# Changing a nanobody against a YCII-related protein

The target, a YCII-related domain-containing protein from Propionibacteriales: MQFLISVMGDETGTATPEELAATAEFNQRLEAAGQFVFVDGLAAPSTATVVDARGEAPVITDGPFLETKEYLAGFWIIEAPDRETALRLAAEGSKACNGVVEVRPFQTL

The starting nanobody: DVQLQESGGGLVQAGGSLRLSCAASGSLSNFLQVGWWRQAPGKEREFVARILQNGTIDLADSVKGRFTISIDSAENTLALQMNRLKPEDTAVYYCFAKFFSMYWGQGTQVTVSS

This is the structural model for those sequences.
Amino acid sequence: MQFLISVMGDETGTATPEELAATAEFNQRLEAAGQFVFVDGLAAPSTATVVDARGEAPVITDGPFLETKEYLAGFWIIEAPDRETALRLAAEGSKACNGVVEVRPFQTL
Amino acid sequence: DVQLQESGGGLVQAGGSLRLSCAASGSLSNFLQVGWWRQAPGKEREFVARILQNGTIDLADSVKGRFTISIDSAENTLALQMNRLKPEDTAVYYCFAKFFSMYWGQGTQVTVSS
């Protein structure tokens, strides 16, 4: 099963060298256990653009879909056998990056 | 808290070589990506080269075969070896590192004269 682990950030968030190291070690453990799929960070919400083309003409609006204090700053995609394992891995990721994370399973058949 | 500093820029004749370095306050191997962008006068910032955390190297088509990117783990520096330089390589070169945020250096000027 694949899970999305979303890292919540805000305007004040910067990584320390210690958080970078702990996160790199966590990523290496994920790889060694066959649990790593993908990891990346996102540009600030101010770089976002909302596009709605459901009508006759596209509507394009600068900024994020929702204005929020905390937002998706980065994410992992992991492979785990069940929700309990995904939550344990997410807790390790949360501690490593010093961030609040949200865990959502991908849709399955 | 993470800081990046470029060095090694300068003036060089066309066909010449330069080696850029970027020093970082955190271990370069701990970032998701590290690399180089450049900006020529009056142009938008342009991707040059990057190293992904898994070791994959990507180069812009315009520099393939001429530029080489590497990490010196002992010195904790990111290097860009630039060979067979052309006047169109003239730009400010920026080191970058990516995690859940982007970190940039202040840039180093490279000028290639004919």

The site spans the target's loop around Ala15, a helical face including Leu20, Thr23 and Ala24, and strand residues including Val7, Val39, Asp40, Gly74 and Trp76. The binder approaches with its CDR1 and CDR3 loops. Residues are numbered sequentially along each chain, without an antibody numbering scheme.

All structures and outcomes here come from computation, not from experiment. Each step is compared with the current lead, which is initially the starting nanobody.

## Step 1: N30L/Y103V

What happens with leucine at CDR1 position 30 and valine at CDR3 position 103?

Prediction: The design ranks far lower. In the lead, binder Asn30 rests on target Leu20 and Ala24, and binder Tyr103 hydrogen-bonds to the target's Ala15 backbone. Valine's side chain cannot make such a bond, but the variant has no reliable pose, and either change could be responsible.

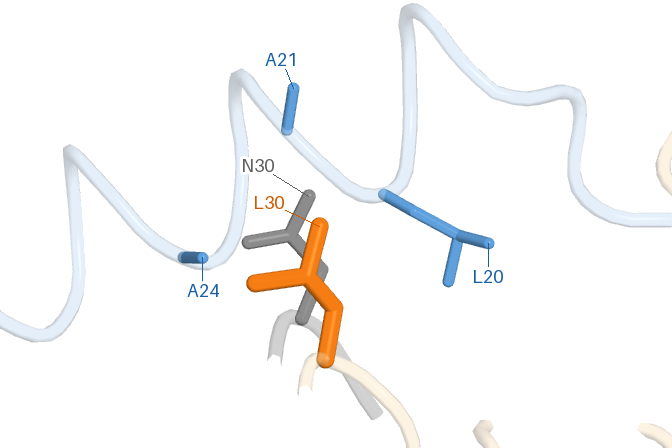
N30L near target Leu20, Ala21 and Ala24, with the old side chain gray, the new one orange and target residues blue. Here and below, any dashes link polar atoms that lie close in one sampled model; the discussion ignores those that don't recur across predictions.

## Step 2: N30A

How does alanine fare at position 30?

Prediction: The rank is about the same, so the lead stays. Binder Ala30 keeps target Leu20 but loses Ala24, while framework Val2 picks up target Pro17. The asparagine amide seems dispensable.

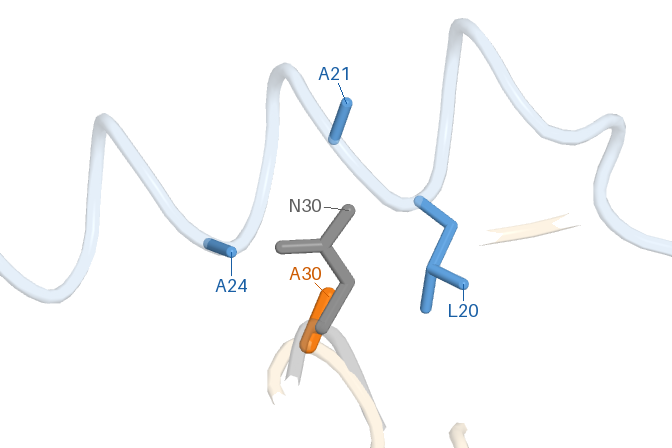
N30A beside target Leu20, Ala21 and Ala24.

## Step 3: F100V/Y103F

What follows when CDR3 takes valine at 100 and phenylalanine at 103?

Prediction: By the model, the design is far less likely to bind, and its placement is uncertain. Binder Phe100 normally lies against target Val7, Val39, Asp40, Gly74 and Trp76. Valine may be too short for this largely nonpolar patch, while Phe103 lacks tyrosine's hydrogen-bonding hydroxyl. The two effects cannot be separated.

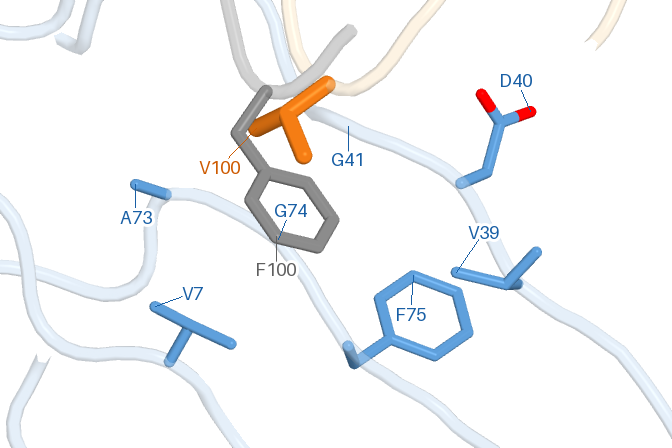
F100V with target Val7, Val39, Asp40 and Gly74.

## Step 4: N30D/D58E

What do aspartate at 30 and glutamate at CDR2 position 58 do?

Prediction: The pair ranks higher and becomes the current lead. Binder Asp30, similar in size to asparagine, keeps target Leu20 and Ala24 and also meets Ala21 in this model. Position 58 has no lasting target contact before or after. The helix may suit a compact side chain here, though neither change is tested alone.

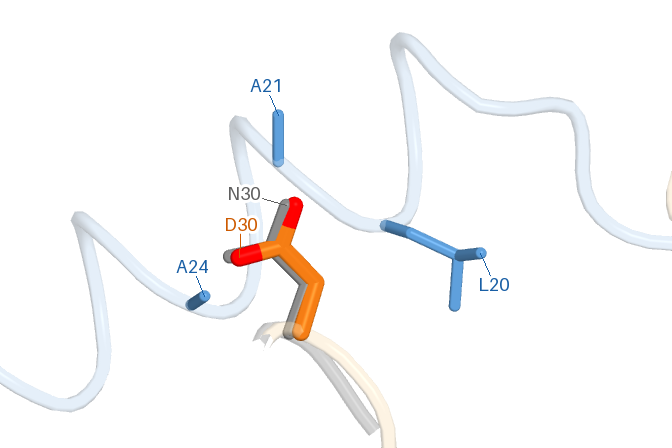
N30D beside target Leu20, Ala21 and Ala24.

## Step 5: F100Y/S101I

How does CDR3 respond to tyrosine at 100 and isoleucine at 101?

Prediction: The result is far inferior by the score, with no dependable pose. In the lead, binder Phe100 covers the strand patch and reaches target Cys97, while binder Ser101 grazes target Gly13. A hydroxyl may fit poorly in that patch, but the branched isoleucine could also disturb the loop.

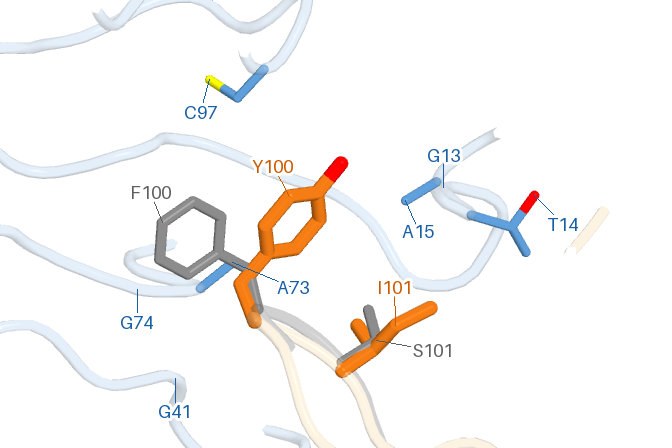
F100Y/S101I with target Gly13, Ala15, Gly74 and Cys97.

## Step 6: L32F

What is the effect of phenylalanine at CDR1 position 32?

Prediction: The change is predicted to improve binding and is carried forward. Binder Leu32 touches target Asp40, whereas Phe32 lies against Val39 too. The broader ring probably covers more nonpolar surface on this strand.

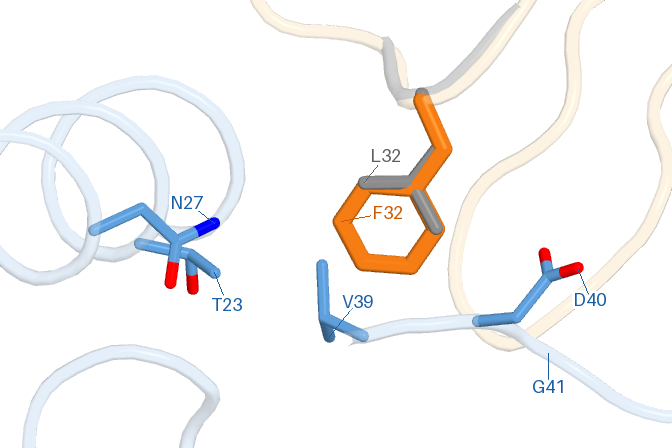
L32F near target Val39, Asp40 and Gly41.

## Step 7: K98G

What if CDR3 Lys98 becomes glycine?

Prediction: Binding is predicted to be much weaker. Binder Lys98 forms a salt bridge with target Asp40 and rests on Gly41; with glycine, the model finds no convincing pose. Losing the charge pair is the likely cause, perhaps along with added loop flexibility.

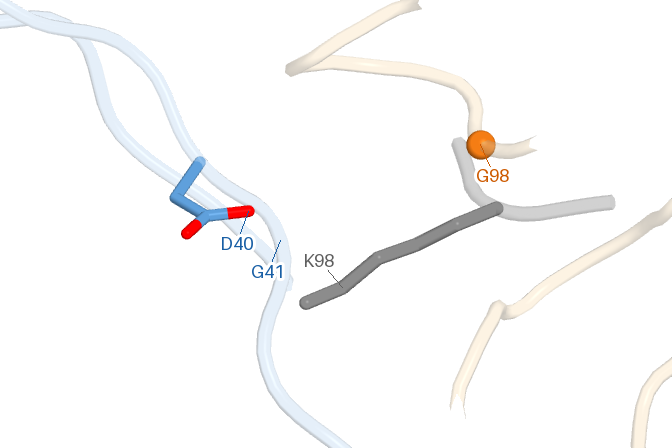
K98G beside target Asp40 and Gly41.

## Step 8: G26V/F100Y

How does valine at CDR1 position 26 combine with tyrosine at 100?

Prediction: This design ranks far lower and cannot be placed reliably. In the lead, binder Gly26 only brushes target Pro17 and Leu20, and Phe100 occupies the strand patch. Tyr100 recurs from step 5, which casts suspicion on it, although valine could also strain a backbone shaped around glycine.

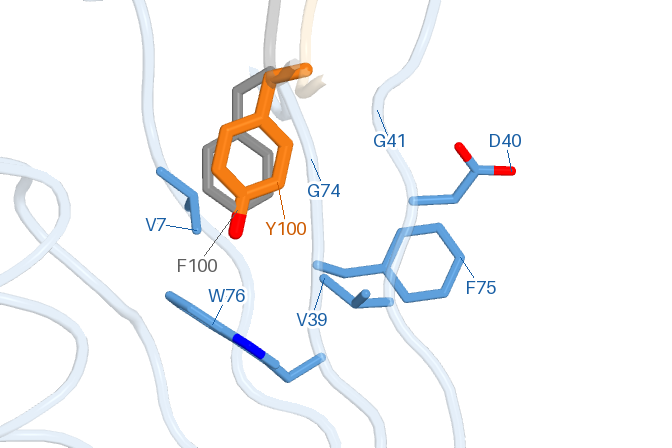
F100Y with target Val7, Val39, Gly74 and Trp76.

## Step 9: F100Y/Y103S

What about tyrosine at 100 together with serine at 103?

Prediction: The model rates binding as far less likely and settles on no clear pose. Serine may be too short to reach target Ala15 as binder Tyr103 does. Every Tyr100 variant so far has dropped sharply, suggesting that the patch disfavors the hydroxyl, though each carries another change.

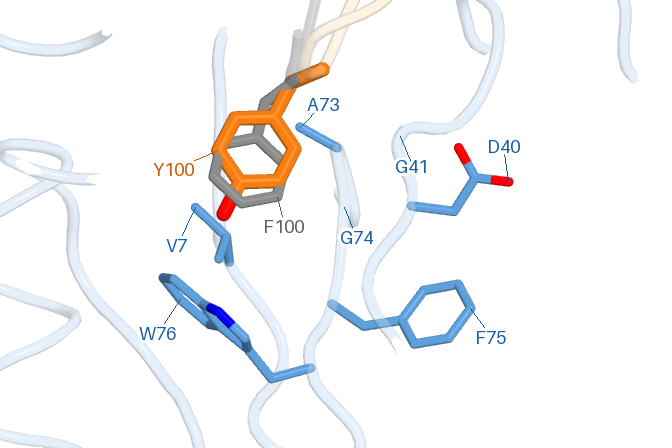
F100Y with target Val7, Asp40, Gly74 and Trp76.

## Step 10: D30Y/F32L

How does CDR1 fare with tyrosine at 30 and leucine back at 32?

Prediction: It is far inferior by the score. Binder Tyr30 meets target Leu20, Ala21 and Ala24, and Leu32 retains Val39 and Asp40, but binder Val2 loses a backbone hydrogen bond with target Ala15. Undoing step 6 probably costs something, and the bulky tyrosine may shift the binder. Touching the same residues does not guarantee an equally good fit.

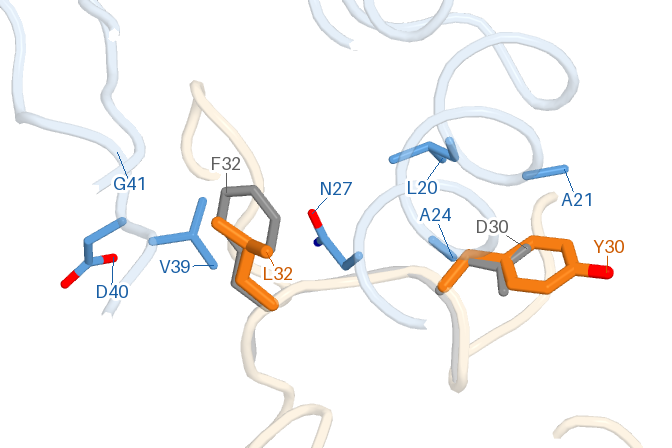
D30Y/F32L with target Leu20, Ala24, Val39 and Asp40.

## Step 11: V34T/M102E

What comes of threonine at CDR1 position 34 and glutamate at CDR3 position 102?

Prediction: The design is predicted to bind more tightly and becomes the current lead. Neither old residue contacts the target consistently, nor does Thr34, but binder Glu102 now rests on target Ala43. That contact may help, presumably through the side chain's carbons, since alanine offers no charge. An indirect contribution from Thr34 remains possible.

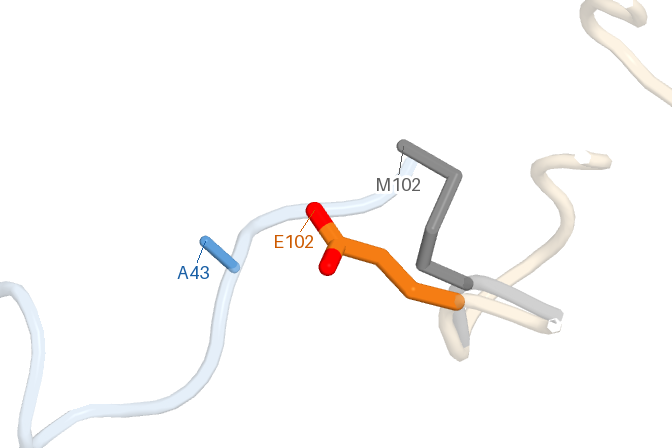
M102E beside target Ala43.

## Step 12: F99A

What does alanine do at CDR3 position 99?

Prediction: It is predicted to impair binding. Binder Phe99 lies against target Ala15, Leu20 and Thr23, whereas alanine only skims Leu20, Asp40 and Gly41. Binder Val2 also loses Leu20. Added contacts from binder Asp30 to target Ala21 and binder Phe100 to target Phe75 apparently cannot replace the missing nonpolar bulk.

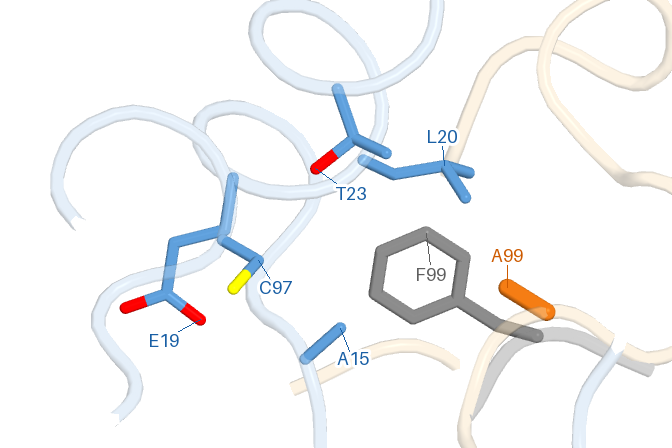
F99A near target Ala15, Leu20 and Thr23.

## Step 13: E102N/Y103R

What happens when CDR3 carries asparagine at 102 and arginine at 103?

Prediction: The pair ranks lower. Binder Asn102 loses target Ala43, and Arg103 hydrogen-bonds to the backbone of target Gly13 instead of Ala15, which it still touches. Binder Asp1 and Gln53 gain hydrogen bonds to the target backbone at Ala15 and Val39, respectively, and Val2 meets Pro17. Extra hydrogen bonds do not ensure a higher rank, and the cost cannot be assigned to one change.

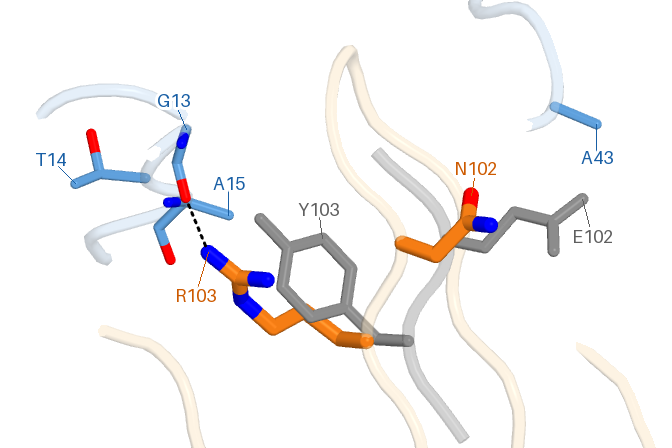
E102N/Y103R with target Gly13, Ala15 and Ala43.

## Step 14: F99L

How does leucine compare with phenylalanine at 99?

Prediction: The two rank about level, and Phe99 stays. Of the ring's partners, binder Leu99 keeps only target Leu20. Binder Val2 moves from target Leu20 to Pro17, and Glu102 loses Ala43. Set beside alanine, this suggests that nonpolar bulk matters more here than aromaticity.

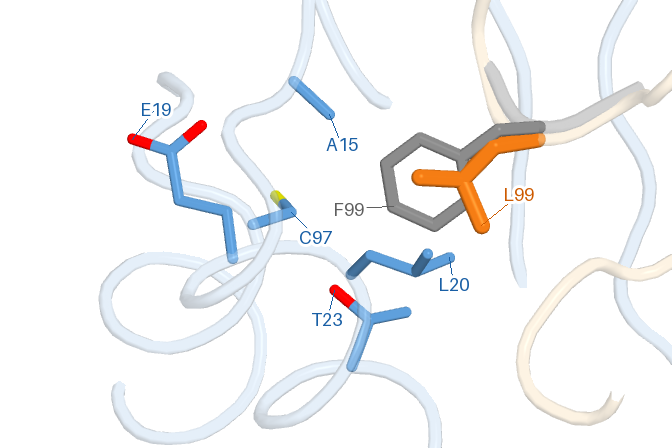
F99L near target Ala15, Leu20 and Thr23.

## Step 15: F100L

And how does leucine compare at 100?

Prediction: Binding is predicted to be far weaker. Binder Leu100 keeps target Cys97 but loses Val7, Val39, Asp40, Gly74 and Trp76. This lone change shows the importance of Phe100, whose flat, nonpolar ring probably fits the strands in a way that leucine, valine and tyrosine do not.

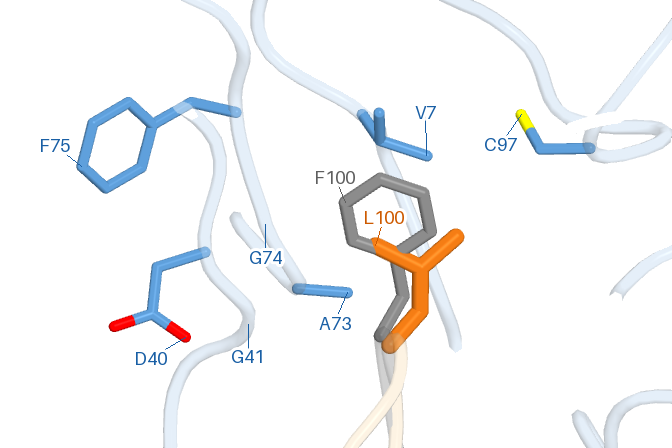
F100L with target Val7, Asp40, Gly74 and Cys97.

## Step 16: S101K

What results from lysine at CDR3 position 101?

Prediction: The rank is essentially unchanged, so serine stays. Binder Lys101 hydrogen-bonds to the backbone of target Gly13, which serine only grazes. Binder Asp1 gains a hydrogen bond to target Ala15 and Asp30 touches Ala21, but Tyr103 loses its bond to Ala15 and Glu102 loses Ala43. The gains and losses appear to cancel.

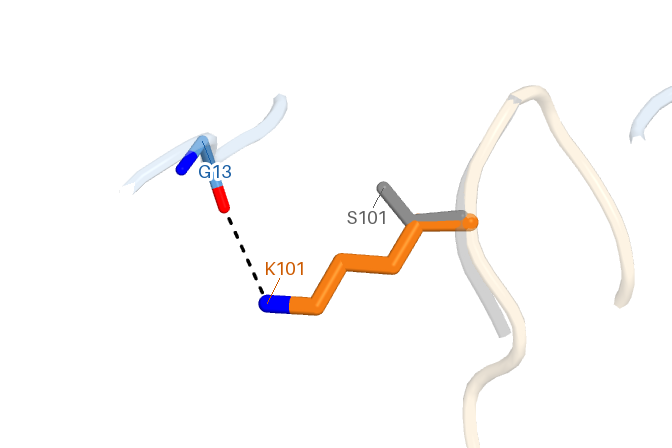
S101K beside target Gly13.

## The final design

The best design is the lead from step 11, carrying N30D/L32F/V34T/D58E/M102E. It ranks far above the start, and its interface is modelled with confidence.

Its sequence: DVQLQESGGGLVQAGGSLRLSCAASGSLSDFFQTGWWRQAPGKEREFVARILQNGTIELADSVKGRFTISIDSAENTLALQMNRLKPEDTAVYYCFAKFFSEYWGQGTQVTVSS

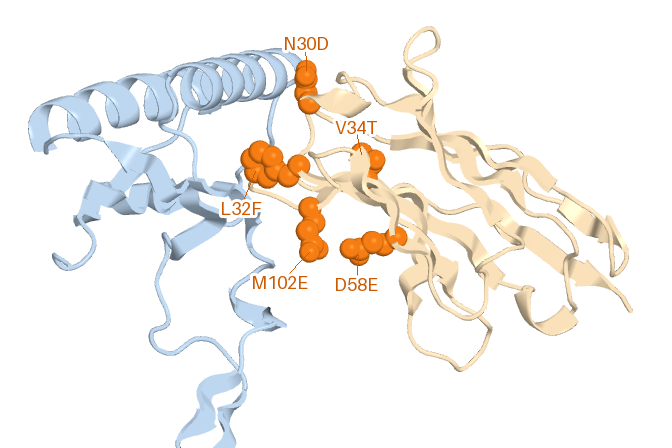
The whole final complex, with the target pale blue, the binder pale orange and side chains that differ from the start as orange spheres.

## What this target wants

The predictions favor a binder anchored by Phe100 on the target's strands and by Lys98 paired with target Asp40. They prefer phenylalanine to leucine at binder position 32, against target Val39 and Asp40. Position 99 calls for a sizeable nonpolar side chain, phenylalanine or leucine, against target Leu20, which binder Val2 and Phe31 also cover.

With less certainty, they favor a compact residue such as aspartate at 30, glutamate at 102 near target Ala43, and Tyr103 bonding to the target's Ala15 backbone. Thr34 and Glu58 are carried along without separate evidence of benefit.

The changes to avoid, by these predictions, are replacing Phe100, removing Lys98's side chain and shrinking position 99 to alanine. Bulky residues at 30 and substitutions of Tyr103 also warrant caution, although they appear only alongside other changes.